Student: The binder covers a patch of helices, strands and loops on MazF, the toxin of the MazE/MazF pair, here from Streptomycetaceae. How does our 79-residue minibinder sit on that surface?

The target sequence: MTPLARGQVWRVQLATKTRAVVIVESDAALEALPGTAVCMMIDETEGAPDTVVTIPLAHPVRGAAVAVDLTALTDKRLRVGEFLGTVDAETMDRISAALRVTLDLT

The starting binder: MTIIIEVPDEGIPPRELARRIKAQLGEDADAVRQALFAAMRLGAEARQQGLREITRTFPVEDSDGRVVRTNTARLIRIR

The two are predicted to dock like this:
Amino acid sequence: MTPLARGQVWRVQLATKTRAVVIVESDAALEALPGTAVCMMIDETEGAPDTVVTIPLAHPVRGAAVAVDLTALTDKRLRVGEFLGTVDAETMDRISAALRVTLDLT
Amino acid sequence: MTIIIEVPDEGIPPRELARRIKAQLGEDADAVRQALFAAMRLGAEARQQGLREITRTFPVEDSDGRVVRTNTARLIRIR
Repeated sequence: MTPLARGQVWRVQLATKTRAVVIVESDAALEALPGTAVCMMIDETEGAPDTVVTIPLAHPVRGAAVAVDLTALTDKRLRVGEFLGTVDAETMDRISAALRVTLDLT
Repeated sequence: MTIIIEVPDEGIPPRELARRIKAQLGEDADAVRQALFAAMRLGAEARQQGLREITRTFPVEDSDGRVVRTNTARLIRIR
């Protein structure tokens, strides 16, 4: 069983539909606070705005990570879903920059 | 250090929660983001377990991603 890690994309069952999400926590934070992870929703429609806080993805899913759309999910919720792959480091850097802008941390 | 976070039962948007945490921690953007993520996770855990409050430690990372210390978050659910 692979530990949860930053950049992993999982398809999870939410209220009425499945959604792809990307884990945005550092690996140190995931180790320190096991059992949950903060995730960013991926918009798989073609309607997502192209803004500095919406990051296009081609792999492991085609869509856009939406930095305003954060949620904390349990390890159980993620693991009963489907692991889809891992976002590359350069794209994760763009996601981190978008988070700083979205959260007004700069 | 201990950060105290009061969250209404209906929840609070992440931007507003970040603003409240920034008021306690000051201008260190990475520390505020780390505390925000810890708070969101503690809120989810407290709701899942039916707890009115929960306290956990979390790592403080520098800009290079190195853990330099830990902080404590105490999350309290309010009506």

Tutor: The structures and binding effects we discuss may be plausible, but all are computed, not measured. The binder's second helix supplies most of the interface. Its A29 and V32 lie against target L105, L36 meets target L103, and D30 forms a salt bridge with target R100. Further along, F37 rests on target V24, E25, V38 and L99, and M40 on target V38, L70 and T71. Binder R41 pairs with target E25 and hydrogen-bonds to target T36 and the backbone of target A29, L33 and T36.

From the binder's second strand, R56 touches target L33, P59 covers target A28, A29 and A32, and E61 hydrogen-bonds to target S26.

Student: What should I expect if the first round applies P14N/A44H?

Tutor: Expect stronger binding, probably. In the second helix, A44 only grazes target A72, whereas the larger histidine settles against it. Position 14, in the first helix, stays at the fringe near target L103. The added packing may explain the gain, though neither swap is tried alone. Both enter the working design, the best so far, on which the next round builds.

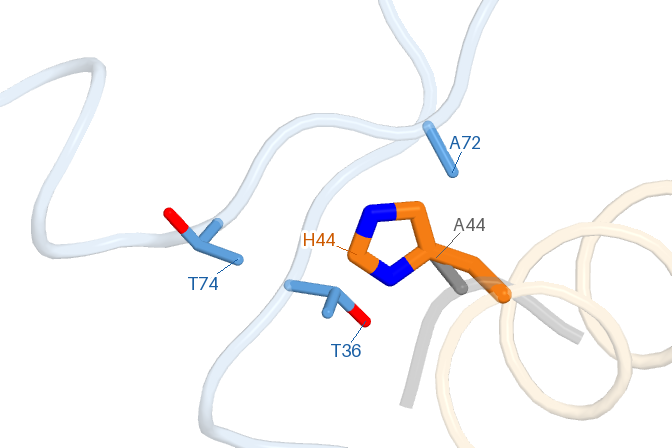
A44H beside target T36, A72 and T74, with the old side chain gray, the new one orange and target residues blue. Only one of the repeated predictions is pictured each time, with dashes for its possible hydrogen bonds; the text counts only contacts that most of the models share.

Student: Relative to that working design, is R33I/M40D/R41F/T57M tighter or looser?

Tutor: Far looser, by prediction, and no reliable bound arrangement emerges. Binder R33 and T57 have little contact to lose. I suspect the other swaps more: aspartate brings charge to the greasy patch under M40, and phenylalanine cannot reproduce R41's salt bridge or hydrogen bonds.

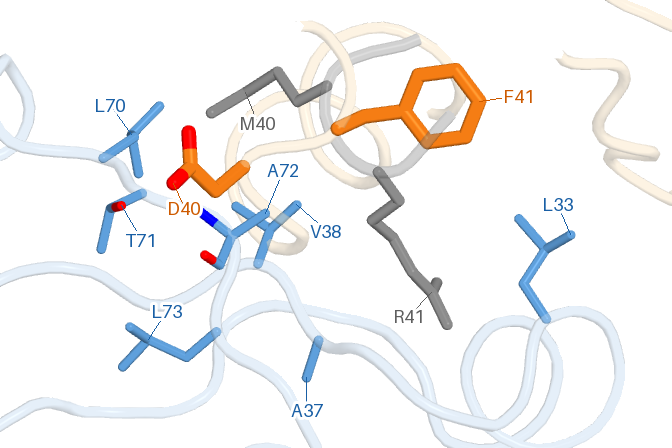
R41F/M40D laid onto the earlier pose, with target L33, A37, V38 and L70 through L73.

Student: How would you rate K22R/R33N/P59A/E61M for affinity: positive, negative or null?

Tutor: Strongly negative, the prediction says, with no trustworthy placement on the target. Binder K22 and R33 are peripheral. Alanine probably covers less of the target helix than P59 does, and methionine cannot replace E61's hydrogen bond to target S26, but the blame cannot be divided.

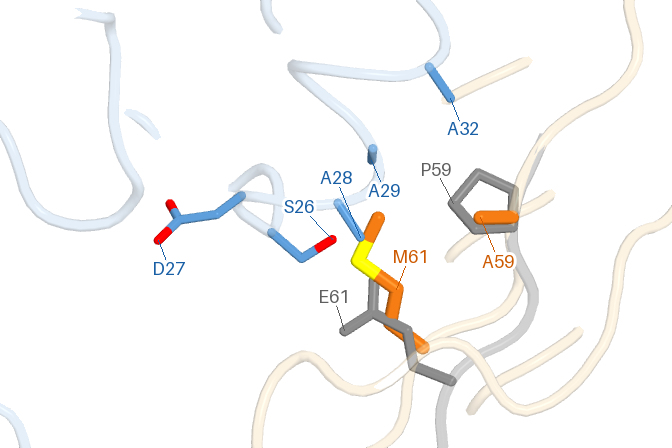
E61M/P59A laid onto the earlier pose, near target S26, A28, A29 and A32.

Student: Will Q48E let the binder engage the target more strongly?

Tutor: No, it is predicted to bind about as strongly. This second-helix glutamine only brushes target T74, and glutamate finds no lasting partner, so little seems to be at stake. The working design keeps Q48.

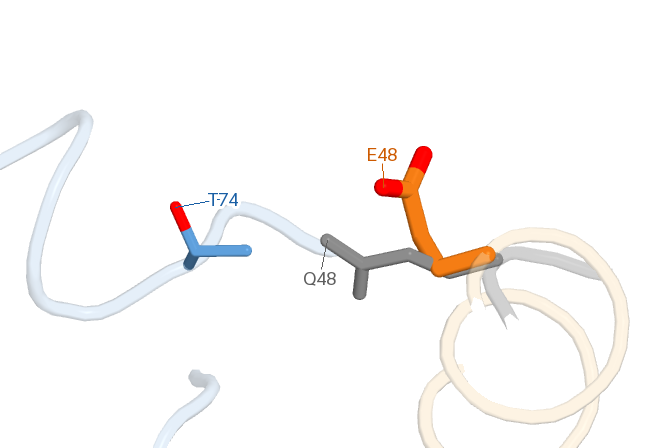
Q48E next to target T74.

Student: What would you expect from A18V/A29V/H44G/P59L?

Tutor: Expect much weaker binding. V18 gains packing on target L103 and T106, while V29 trades target L105 for R100 and D104. G44 loses target A72, and L59 keeps only target A28 of proline's partners. Unedited residues suffer too: L36 leaves target L103, and R41 loses its hydrogen bond to the backbone of target A29. Together the swaps seem to unsettle the fit.

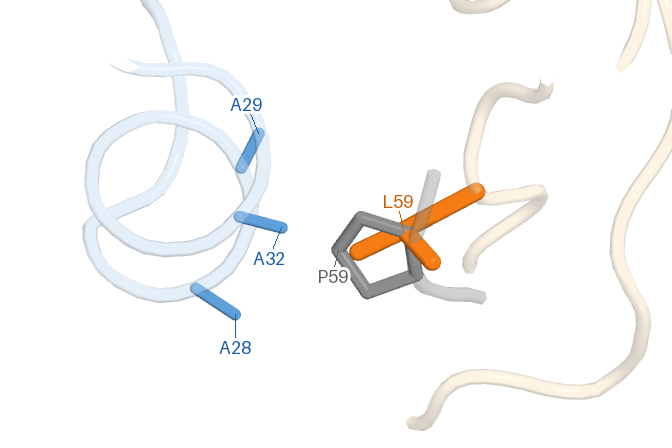
P59L with target A28, A29 and A32.

Student: Is the L36I variant a tighter or looser binder than the working design?

Tutor: Looser, as modelled. Either side chain reaches target L103 from the second helix, and binder K22 even gains a salt bridge to target D104, so the contacts don't explain the loss. Isoleucine's branch near the backbone may suit this helix less well.

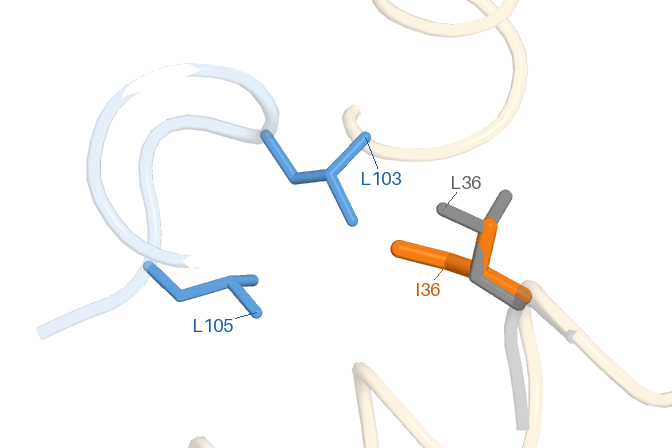
L36I beside target L103 and L105.

Student: Rate R33L for affinity.

Tutor: Positive, going by the prediction. Arginine at this second-helix position only skims target L99 and L105. Leucine nestles against L99, and binder R15 picks up contact with target L103. A nonpolar side chain of this shape plausibly suits those leucines better than a long, charged one. R33L joins the working design.

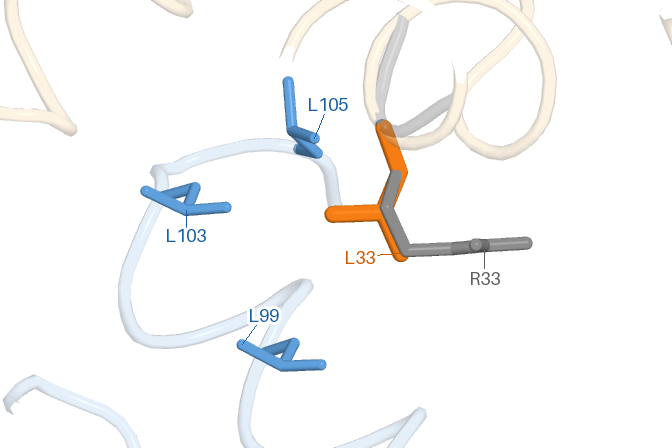
R33L among target L99, L103 and L105.

Student: Will A18W make the binder hold on more strongly?

Tutor: No, far less strongly in the prediction. In the working design, A18 of the first helix already sits against target L103. Tryptophan touches both L103 and D104 on the target, so lost contact is not the explanation. Perhaps the ring is too bulky for the space.

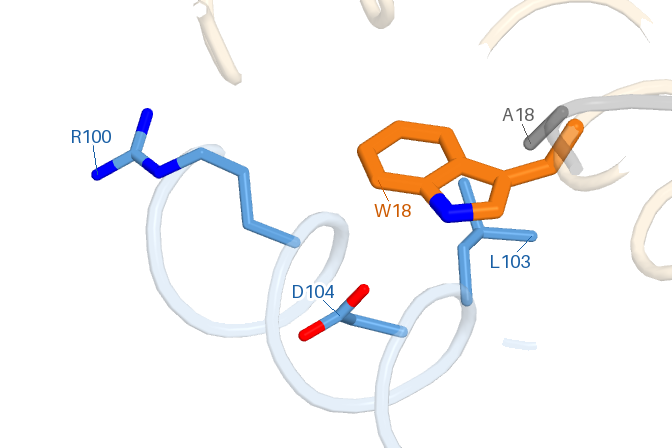
A18W near target R100, L103 and D104.

Student: Suppose we apply R15P/K22L/R41H/P59I. What should happen?

Tutor: Expect far weaker binding, with no dependable docking. In the working design, R15 hydrogen-bonds to the backbone of target T102; proline cannot do that and may distort the first helix. Histidine lacks R41's reach, and isoleucine changes the shape that P59 offers the target. K22 is marginal, but any of the others could contribute.

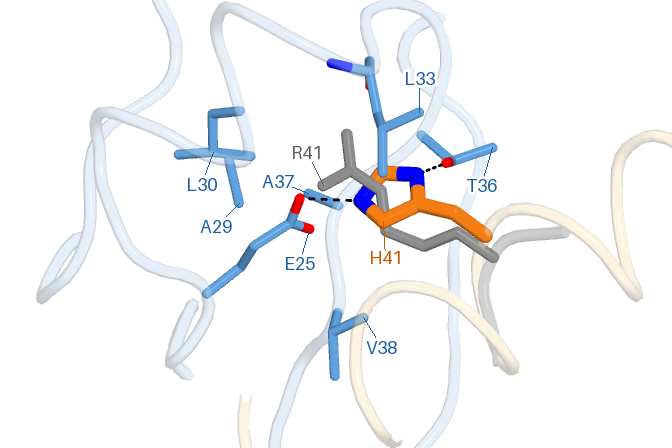
R41H with target E25, A29, L33, T36 and V38.

Student: Does F37W/R41H come out tighter or looser?

Tutor: Much looser, by prediction. W37 keeps phenylalanine's partners and adds target A29 and L99, but binder L33 loses its hold on L99. H41 still hydrogen-bonds to target E25, T36 and the backbone of L33, yet the salt bridge and the bonds to the backbone of target A29 and T36 disappear. That thinner network is a likely cause, though tryptophan's bulk may matter too.

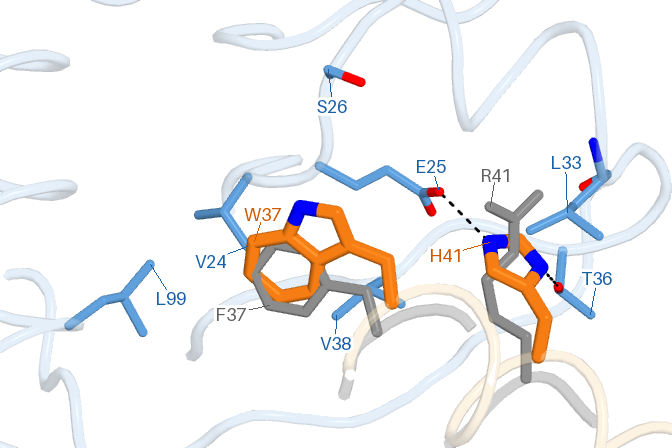
R41H/F37W among target V24, E25, L33, T36, V38 and L99.

Student: Is K22R alone positive, negative or null?

Tutor: Null, most likely, for predicted affinity. The first-helix lysine hardly reaches target D104 and L105, while arginine hydrogen-bonds to the backbone of D104. A bond at the rim may gain little over bonding to water. K22 stays.

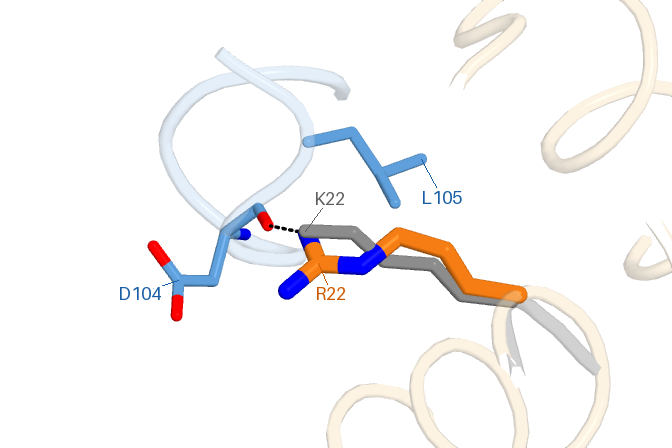
K22R beside target D104 and L105.

Student: Will M40I/R41E strengthen the interaction?

Tutor: No, it is predicted to weaken it. I40 retains target V38 and L70 and exchanges T71 for A72. E41 still hydrogen-bonds to target T36, but loses arginine's bonds to the target backbone and puts a negative charge beside target E25. Repulsion replacing attraction is a reasonable explanation, although the isoleucine's share is unknown.

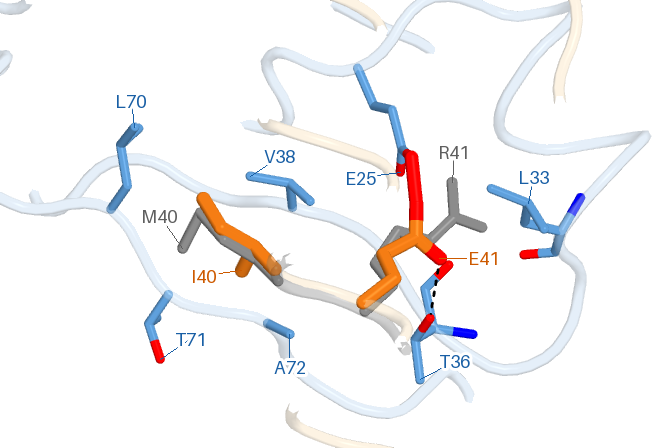
R41E/M40I with target E25, T36, V38, L70, T71 and A72.

Student: What would you expect of R15Y/A35I/F37A/E61R?

Tutor: Expect much weaker binding; the complex has no convincing arrangement. Alanine removes the ring that covers target V24, E25 and V38. The swaps also replace R15, which meets target T102 and L103, and reverse the charge facing target S26. Binder A35 has no steady partner. Losing the ring may be costly, but this round cannot isolate it.

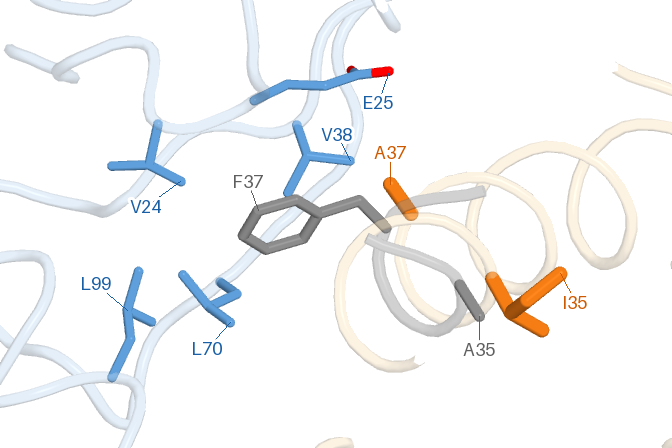
F37A/A35I near target V24, E25, V38, L70 and L99.

Student: Compared with the working design, is V32W tighter or looser?

Tutor: Far looser, as computed. Valine lies against target L105, whereas tryptophan meets target L103 instead, and binder A29 loses L105 as well. The large ring seems to disrupt a close fit between the second helix and the target's tail.

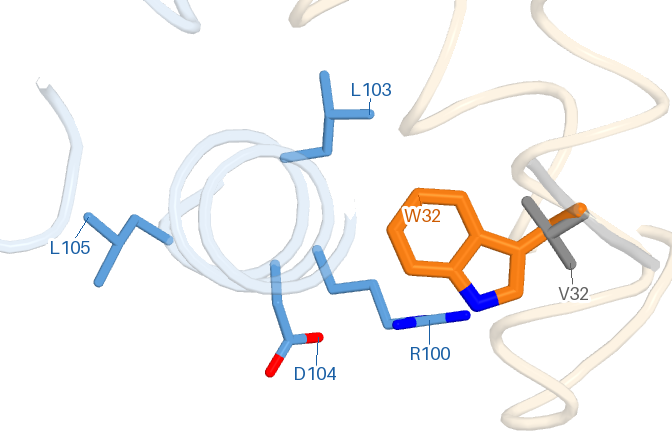
V32W with target R100, L103, D104 and L105.

Student: How do you rate K22Q/A29M/L33I/E61D?

Tutor: Negative for predicted affinity. Binder M29 and I33 both contact target R100, giving up target L105 and L99 respectively. D61 preserves the hydrogen bond to target S26, and Q22 remains marginal. The lost packing against those leucines may account for the decline.

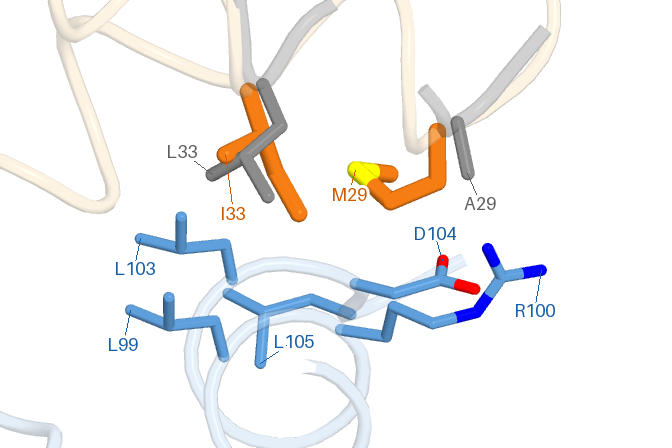
L33I/A29M near target L99, R100, L103 and L105.

Student: Will D30Q let the binder engage more strongly?

Tutor: No, about as strongly, according to the prediction. The salt bridge to target R100 gives way to a glancing touch. That charge pair apparently adds little, perhaps because water competes for both partners. The working design keeps D30.

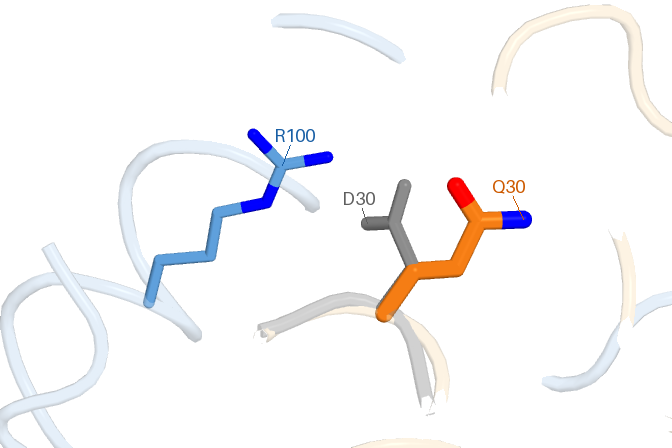
D30Q beside target R100.

Student: What should I expect from M40Y/P59F?

Tutor: Expect far weaker binding, with no reliable position for the binder on the target. In the working design, M40 rests on target V38, L70 and T71, and P59 on target A28, A29 and A32. Aromatic rings may be too bulky where flexible methionine and compact proline fit, though either swap could be responsible.

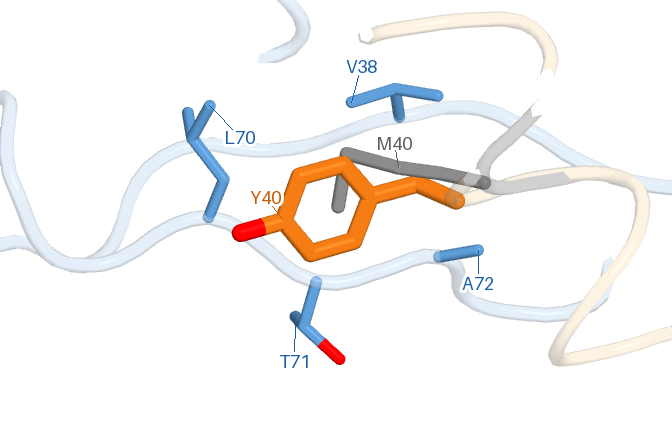
M40Y with target V38, L70, T71 and A72.

Student: Relative to the working design, is A29P/Q48E/T70E/N71V tighter or looser?

Tutor: Tighter, as modelled. P29 keeps alanine's contact with target L105 and adds target R100. It lies near the start of the second helix, where proline is often tolerated. Binder F37 also gains target L99, and binder F58 gains target L33. E48 and the third-strand residues E70 and V71 make no lasting target contact, though they could act indirectly, so proline cannot take sole credit. All four swaps are kept.

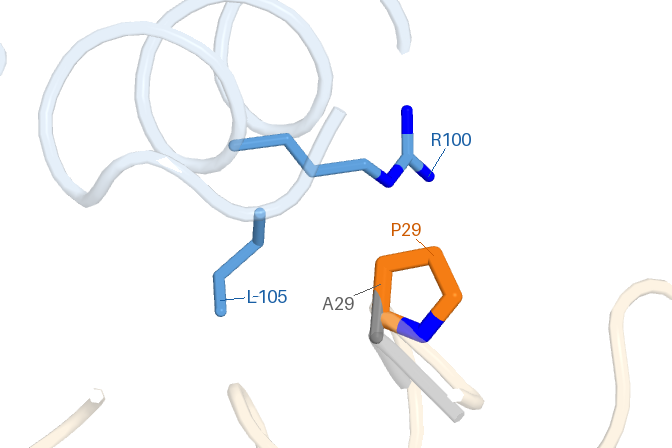
A29P with target R100 and L105.

Student: Which design comes out best overall?

Tutor: The one carrying P14N/A29P/R33L/A44H/Q48E/T70E/N71V. It is predicted to bind far better than the starting design, with a confidently modelled interface.

Its sequence: MTIIIEVPDEGIPNRELARRIKAQLGEDPDAVLQALFAAMRLGHEAREQGLREITRTFPVEDSDGRVVREVTARLIRIR

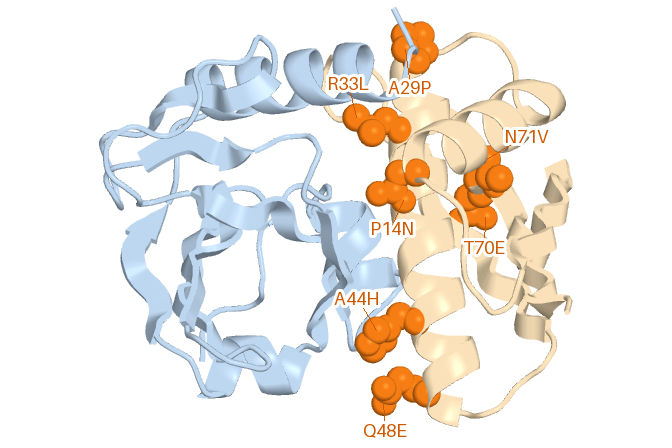
The whole final complex, with the target pale blue, the binder pale orange and side chains that differ from the start as orange spheres.

Student: So what does this target want from a binder?

Tutor: The predictions favor a closely fitted nonpolar helix face with an arginine anchor. Binder R41 pairs with target E25 and bonds to the nearby backbone. Every variant replacing it fares worse, though each carries other swaps too. The same caveat applies to keeping F37 and M40 over target V38, and P59 against target A28, A29 and A32.

Around target L99, L103 and L105, single swaps give clearer guidance: the predictions prefer leucine to arginine at binder position 33, leucine to isoleucine at 36, and compact A18 and V32 to tryptophan. Binder H44 and P29 add packing at the edges, each as part of a favorable group, while polar swaps at binder positions 22, 30 and 48 change little alone.

The predictions argue against bulky rings beside the target's tail and, less directly, against negative charge at binder positions 40 and 41. Above all, they suggest that a side chain can touch more of the target and still fit it worse.